Mutational analysis of a minibinder designed against NlpE

Target, the bacterial envelope stress lipoprotein NlpE: MKKYLLSLAAAVALFSLFGCNNHSEAPETVVQLKPMQQSYRGVVPCADCEGIEVSLFLDKDGSWVRTMRYLGGKGAGSYSDYGTWERTAEKLMLRDSKGEKTWFQPHDDALEMLDRNGNPIDSPFNHTLKAVDATLPTVPMAMKGMYRYMADTATFKDCATGRTFLMDSNAQLERGFAGSPEPVLVEFKAHFIYDENPDTGAQFKALKADGDGRFQPGKNCDN

Starting design, an 89-residue minibinder of three helices: NDDDDDELDEEIEEFLEELEEFEEYIQENFDSFDDEELLEILKELEEEIFEYIEYLEGYGYPNPELYDELLEYYFLAMAYIKQLRKKRQ

The predicted pose of the binder on its target:
């Protein structure tokens, strides 16, 4: 009893001291880039169609969602994917769910596509996406990751990005997890949503399943 | 040299180590805590974790591994708070 009380007091003192002192001043020599939360749209060239309308949403958490609408061709339709982005002042890099990289040069109101070497594309055709009103897409996308349900909270660690999300409540997924002692690989369709921390009101990105999940016990992202 | 970036990464890494130790302590003693006191500690912890999350977002996602670990602890804190509130019902 006394041992645990002393341990609790030490833990509380530790957090109080660290939280107050280590974060009070940012270094002045670091140049911060503004978080990106913006949508972009443009029609880019297509070898076997009339063009591809690209709609791209960048979010401040380093994620993106892209919808490509193929115009007037055999492959007519819409395809969506997602991934992570990284940036400098001069270049934006998108990494998709398969690990493929795409580069852009940011401008005030646009993104200019770059080639595989990060150089401007020499072309008479459009390779620019224009800024439009920001909208988080809700299109269902195929996802695979490690699902865990514990303490009335569901989490999903995405295989493609390595990122963890809270999941919106879903009874089918909770039953499929079946109280496993470890996270379980699941495949499903899902889309991003915004949710709020009930204690602070702070917004965070969460995930909502768009159907049933297929669970694969004993497997992980690497197999 | 980018000494300031290295110092921030080290600061966050030390914080994450403290979170791991605290989480282990909570798991072992959850039912033995004063629920009101633990709830207040967890709320303060949520806010501190979120401050680091926002700081990394201001750099355009400069360290995804640290960012992802902070998110995991942020969501874990939310889960413990939720559990404590249900325990009192």
């Amino acid at each position: 009893m006394k041992k645990y009380l002393l341990s609790l007091a030490a833990a509380v003192a530790l957090f109080s001291l660290f939280g107050c002192n280590n974060h009070s001043e940012a270094p002045e020599t670091v140049v911060q880039l503004k978080p990106m939360q913006q949508s972009y749209r443009g029609v880019v060239p297509c070898a076997d169609c009339e063009g591809i309308e690209v709609s791209l949403f960048l979010d401040k958490d380093g994620s993106w969602v892209r919808t490509m609408r193929y115009l007037g061709g055999k492959g007519a339709g819409s395809y969506s994917d997602y991934g992570t982005w990284e940036r400098t002042a001069e270049k934006l890099m998108l990494r998709d769910s398969k690990g493929e990289k795409t580069w852009f040069q940011p401008h005030d109101d646009a993104l200019e596509m770059l080639d595989r070497n990060g150089n401007p594309i020499d072309s008479p055709f459009n390779h620019t996406l224009k800024a439009v009103d920001a909208t988080l897409p809700t299109v269902p996308m195929a996802m695979k990751g490690m699902y865990r349900y514990m303490a009335d909270t569901a989490t999903f660690k995405d295989c493609a990005t390595g990122r963890t999300f809270l999941m919106d409540s879903n009874a089918q997924l909770e039953r499929g997890f079946a109280g496993s002692p470890e996270p379980v690989l699941v495949e499903f369709k899902a889309h991003f949503i915004y949710d709020e921390n009930p204690d602070t009101g702070a917004q965070f990105k969460a995930l909502k399943a768009d159907g049933d999940g297929r669970f694969q016990p004993g497997k992980n992202c690497d197999n | 040299n980018d000494d300031d970036d290295d110092e921030l990464d080290e600061e966050i890494e030390e914080f994450l180590e403290e979170l791991e130790e605290f989480e282990e302590y909570i798991q072992e003693n959850f039912d033995s805590f004063d629920d009101e006191e633990l709830l207040e500690i967890l709320k303060e912890l949520e806010e501190e974790i979120f401050e680091y999350i926002e700081y990394l977002e201001g750099y355009g996602y400069p360290n995804p591994e640290l960012y992802d670990e902070l998110l995991e602890y942020y969501f874990l804190a939310m889960a413990y708070i939720k559990q404590l509130r249900k325990k009192r019902q």

The site centred on NlpE's strand residues Arg163 to Leu166 and Phe204, bordered by charged and polar groups including Asp152, Lys157, Asn197 and Asp199. The binder's third helix lay across this surface, with its second helix alongside. Every structure and every conclusion about binding here came from computational prediction rather than measurement. Each trial mutated the template, the best design up to that point. Mutations were made together, so none could take sole credit or blame.

In the first trial, Phe30Met/Gly58Asp was predicted to bind better. Position 30, in the first helix, had no stable target contact in either form. In the second helix, Asp58 exchanged glycine's backbone hydrogen bond with NlpE's Leu33 for one with Gln32, and the binder's Glu57 gained a salt bridge to the target's Lys60. That pairing may have helped, as may replacing a flexible glycine within a helix. The variant became the template.

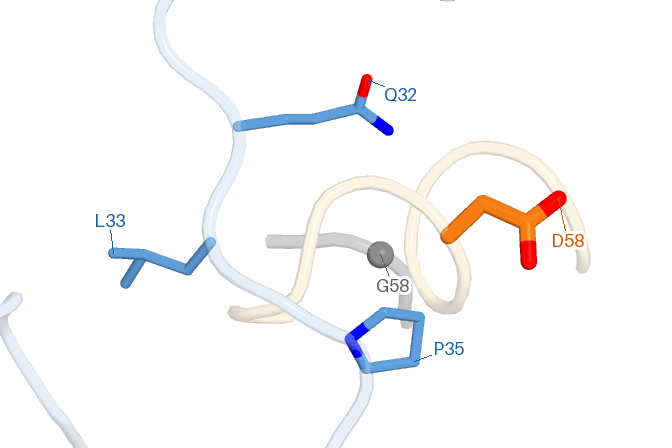
Gly58Asp beside target Gln32, Leu33 and Pro35, with the old side chain gray, the new one orange and target residues blue. Throughout, dashed lines are the polar contacts of just the one model drawn; the discussion ignores those that don't recur across predictions.

Introducing Glu47Asp/Glu57Ile gave much looser predicted binding. Both acids at position 47 only grazed NlpE's Thr200. Ile57, unable to form a salt bridge, left the target's Lys60 for Pro35, and the binder shifted, losing contacts with target Thr29 and Val12. Removing the charge opposite a lysine was a plausible cause.

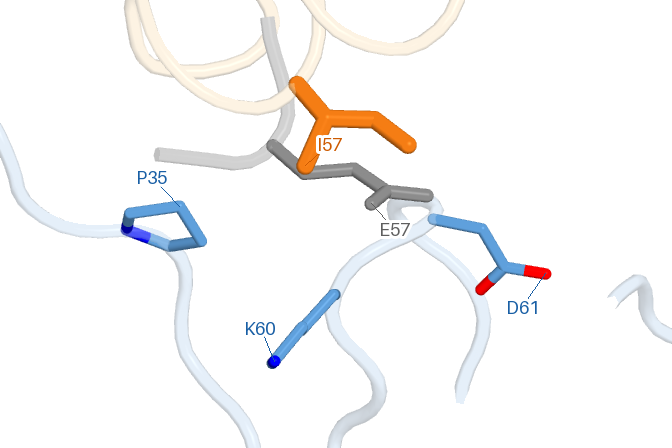
Glu57Ile with target Pro35, Lys60 and Asp61.

Glu40Trp/Gly60Trp/Glu72Tyr/Lys82Tyr was likely a major setback. No reliable pose emerged, leaving only the old contacts to interpret. Glu40 had made no lasting contact, but the binder's loop residue Gly60 lay near NlpE's Leu33 to Pro35, where tryptophan may not have fitted. The tyrosines also removed charges that had faced the target's Lys157 and Asp152.

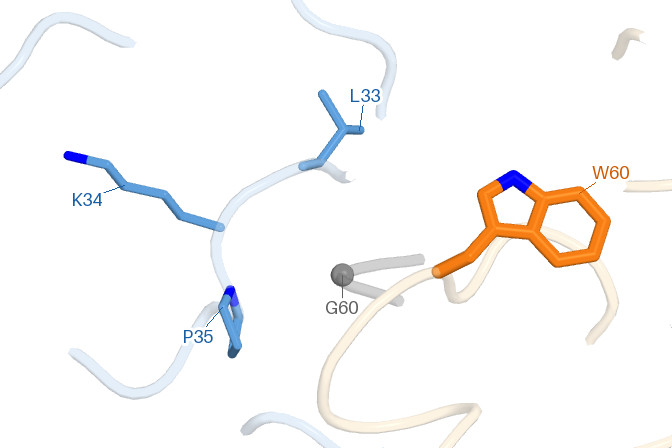
Gly60Trp, laid onto the template's pose, with target Leu33, Lys34 and Pro35.

The binder bearing Leu45Lys/Glu46Asn/Glu72Gln/Arg85Lys was predicted to hold the target better than the template. Position 45 stayed out of regular contact. Asn46 preserved the hydrogen bond to NlpE's Asn197 while removing a negative charge near Asp199, probably easing repulsion. Gln72 still rested on the target's Thr164, though without glutamate's hydrogen bond there or its salt bridge to Lys157, and Lys85 maintained the pairing with Asp199. As the pose shifted, the binder's Lys43 also reached Asp199 and its Glu47 met Thr200, while some amino-terminal contacts disappeared. These mutations were carried forward.

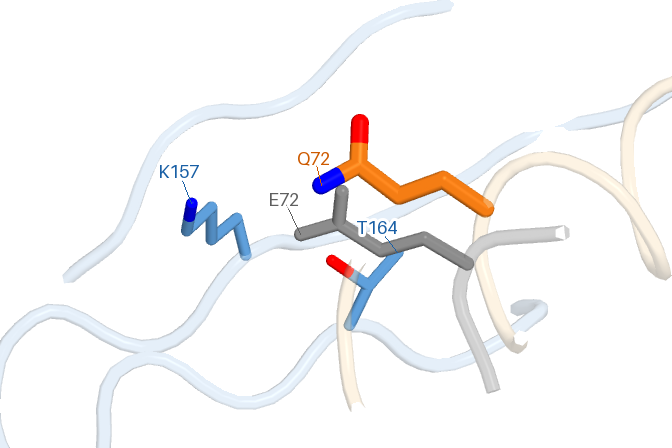
Glu72Gln with target Lys157 and Thr164.

The Glu37Phe/Met78Thr variant was predicted to bind far worse, and could not be placed with confidence. Glu37 had not engaged the target, whereas Met78, in the third helix, had lain against NlpE's Leu166, Asn197 and Phe204. Short, polar threonine probably could not fill this largely hydrophobic patch.

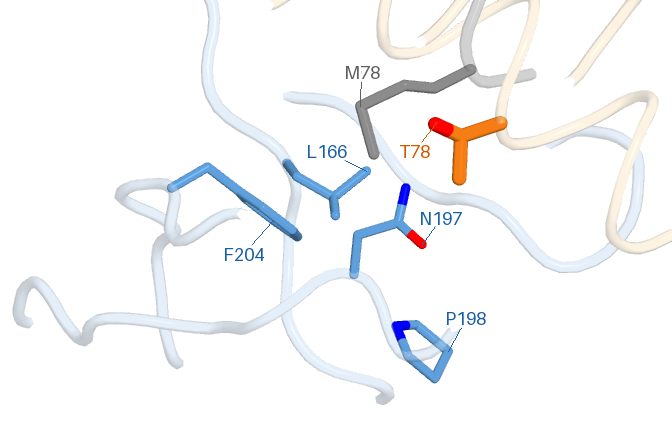
Met78Thr with target Leu166, Asn197, Pro198 and Phe204.

With Glu48Ile/Glu51Ile/Gly60Tyr/Asp68Phe, modelled binding loosened greatly. Neither isoleucine engaged NlpE, although Tyr60 gained packing and backbone hydrogen bonds at the target's Trp85 and Glu86. In the template, Asp68 had formed a salt bridge with NlpE's Lys157 and hydrogen bonds to the side chain and backbone of Thr164. Phe68 retained only packing against Arg163, and the pose moved. Losing that polar network probably outweighed the new loop contacts.

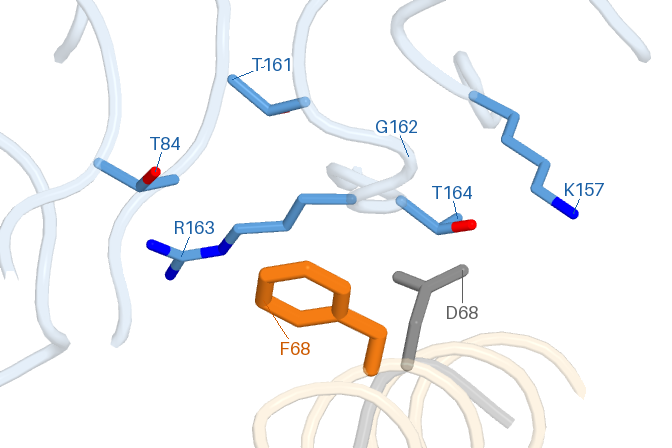
Asp68Phe with target Lys157, Arg163, Thr164 and their neighbours.

Glu18Pro/Glu57Gln/Gln72Met/Phe75Val was also likely a large step backward. The binder adopted a different pose. Phe75 had spanned NlpE's Thr164, Phe165, Leu166 and Phe204, but the smaller valine met only Thr153. Met72 left the target's Thr164, and Gln57 merely brushed Lys60, Asp61 and Arg163. Loss of the aromatic ring offered the clearest explanation, although Pro18, away from the interface, could have disrupted the first helix.

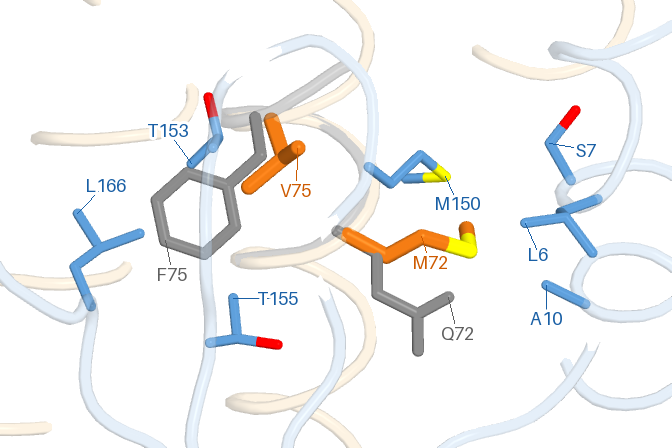
Phe75Val and Gln72Met, with the old binder laid onto the new pose, near target residues including Thr153, Thr155 and Leu166.

A binder carrying Glu51Asp/Tyr55Trp/Asp58Glu/Leu71Gln was expected to adhere less well than the template. Position 51 remained unengaged, and Glu58 only skimmed NlpE's Lys34 and Pro35. In the shifted pose, Trp55 met the target's Pro27, replacing tyrosine's packing and hydrogen bond at His23. Gln71 lost leucine's contact with NlpE's Arg163, whose aliphatic stem may prefer a nonpolar neighbour.

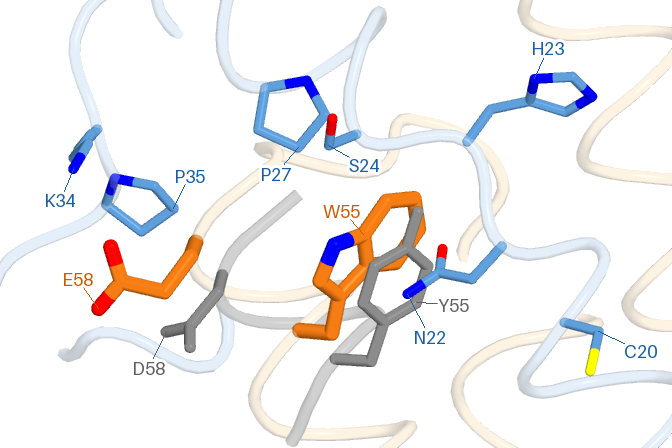
Tyr55Trp and Asp58Glu with target residues including His23, Pro27, Lys34 and Pro35.

For Glu11Thr/Glu37Tyr/Tyr52Trp/Phe75Leu, the prediction was far weaker binding. No dependable pose was found. Positions 37 and 52 had lacked persistent contacts, while Glu11 had hydrogen-bonded to NlpE's His23. Leucine kept position 75 hydrophobic but, like valine, may have been unable to cover the surface occupied by a flat ring.

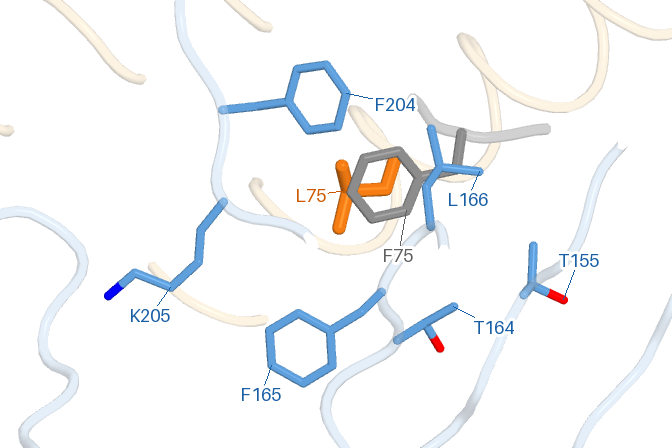
Phe75Leu with target residues including Thr164, Phe165, Leu166 and Phe204.

Introducing Glu11Trp/Ser32Val/Tyr67Asp sharply weakened predicted binding. Trp11 left NlpE's His23 to lie along Glu25 to Pro27, and Val32 grazed Ser7. Asp67 lost tyrosine's packing on the target's Arg163 and formed no salt bridge in return. As the binder shifted, its Asp68 and Leu71 also lost packing on that strand, suggesting that new peripheral contacts could not compensate for central ones.

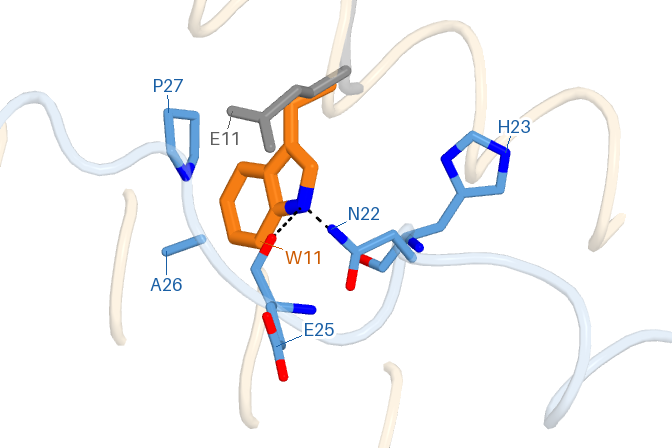
Glu11Trp, with the old binder laid onto the new pose, near target His23, Glu25, Ala26 and Pro27.

Lys43Ile/Pro64Lys/Arg88Met was likely an improvement. Ile43 gave up the salt bridge to NlpE's Asp199 but still lay against it. Lys64 lightly touched the target's Thr84 to Glu86, and position 88 remained unengaged. The pose adjusted, bringing the binder's Tyr74 onto Phe204 while its Glu57 left Lys60. The added aromatic packing, or removal of proline from the third helix, may have contributed, but the contacts did not settle the cause. This variant became the template.

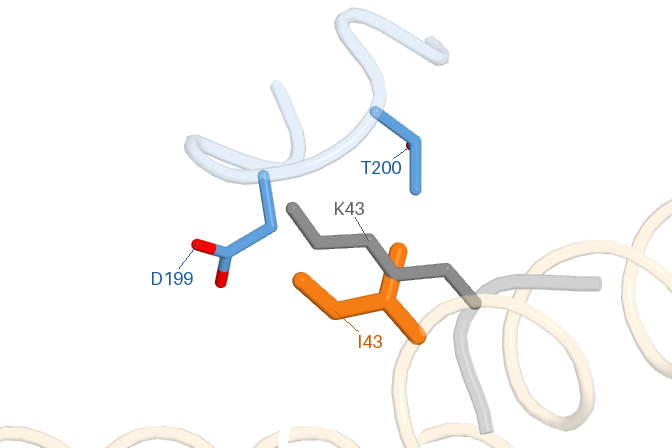
Lys43Ile with target Asp199 and Thr200.

The binder bearing Ile43Tyr/Phe50Gly/Lys64Ser/Ala79Thr was predicted to bind less well than the template. Tyr43 still met NlpE's Asp199, Ser64 lost lysine's faint contacts, and Thr79 replaced packing on the target's Thr153 with a hydrogen bond. Gly50 gave up the ring that had covered NlpE's Ala202 and may have loosened the second helix, plausibly explaining the shifted pose and the decline.

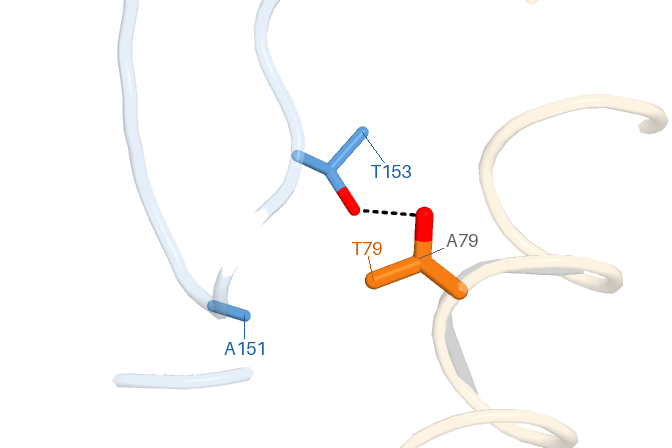
Ala79Thr, with the old binder laid onto the new pose, near target Ala151 and Thr153.

The Glu57Asn/Tyr59His/Tyr67Trp variant was computed to bind worse. Asn57 exchanged packing on NlpE's Asp61 for a hydrogen bond to the Lys60 backbone. His59 lost the backbone hydrogen bond with the target's Arg87 and only brushed Gln32, while Trp67 preserved packing on Arg163. The pose shifted, but these modest exchanges identified no clear cause.

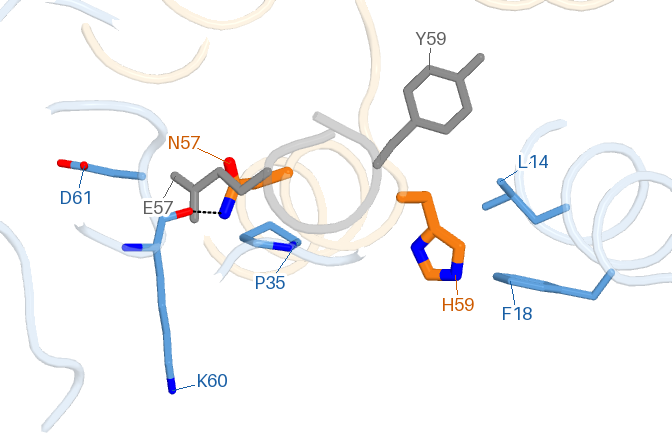
Glu57Asn and Tyr59His with target residues including Pro35, Lys60 and Asp61.

With Tyr25Met/Gln72Ser, predicted binding became much looser. Met25, in the first helix, settled against NlpE's Tyr4, where tyrosine had only skimmed Lys2. Ser72 lost the contact with the target's Thr164. In the shifted pose, the binder's Asp68 paired with Arg163 but lost its bonds to Lys157 and Thr164. Glutamine may therefore have supported this network, in a way that neither short serine nor nonpolar methionine could.

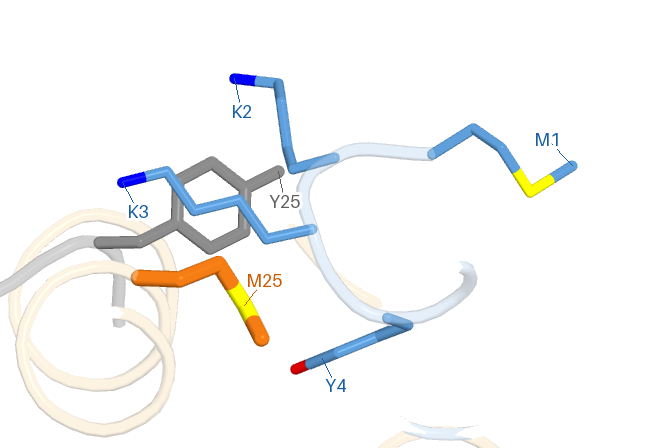
Tyr25Met with target Met1, Lys2, Lys3 and Tyr4.

Leu19Lys/Glu37Ser/Asn46Leu was likely a setback. Position 19 stayed clear of NlpE, and Ser37 lost a faint contact with Lys2. Leu46 rested on the target's Thr200 but could not hydrogen-bond to Asn197. The binder moved, its Lys64 gaining a salt bridge to Glu86 while its Tyr74 left Phe204. The lost hydrogen bond may have helped hold that end of the interface in place.

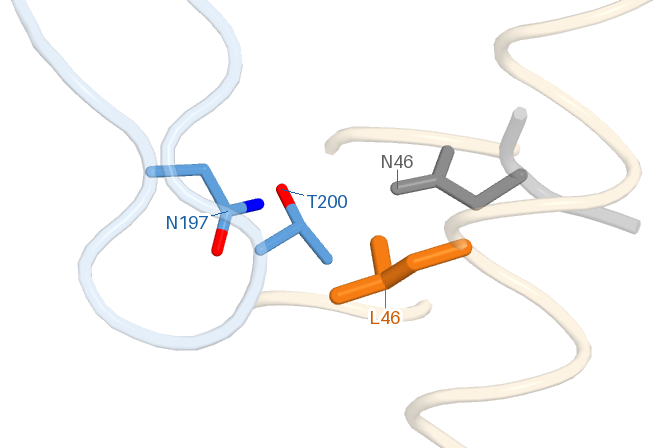
Asn46Leu with target Asn197 and Thr200.

The best design combined Phe30Met/Gly58Asp, Leu45Lys/Glu46Asn/Glu72Gln/Arg85Lys and Lys43Ile/Pro64Lys/Arg88Met. It was predicted to bind far better than the starting design, with a confidently modelled interface.

Final design: NDDDDDELDEEIEEFLEELEEFEEYIQENMDSFDDEELLEILIEKNEEIFEYIEYLEDYGYPNKELYDELLQYYFLAMAYIKQLKKKMQ

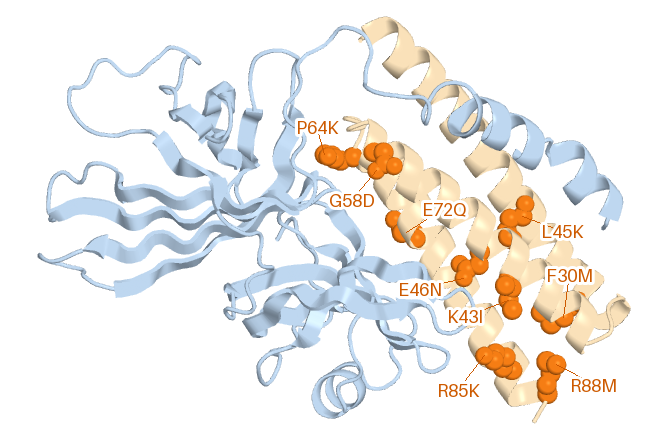
The final complex, with the target pale blue, the binder pale orange and side chains differing from the start as orange spheres.

Overall, the predictions favored an interface carried by the binder's third helix. Its hydrophobic centre called for Phe75 over NlpE's Thr164 to Leu166 and Phe204, joined at Phe204 by the long side chain of Met78 and the ring of Tyr74. Beside it, the models favored an aromatic residue at 67 and a nonpolar one at 71 against the target's Arg163, aspartate at 68 for Lys157 and Thr164, and glutamine at 72. The binder's Lys82 and Lys86 complemented NlpE's Asp152, and Lys85 complemented Asp199. On the second helix, the preferred arrangement was a neutral hydrogen-bonding residue at 46 facing the target's Asn197, phenylalanine at 50 over Ala202, and glutamate retained at 57.

With the caveat that no mutation was tested alone, the predictions argued against shrinking binder positions 50, 72, 75 or 78, placing a bulky ring at 60 or 68, restoring a negative charge at 46, or trading the central contacts for new ones near NlpE's amino terminus.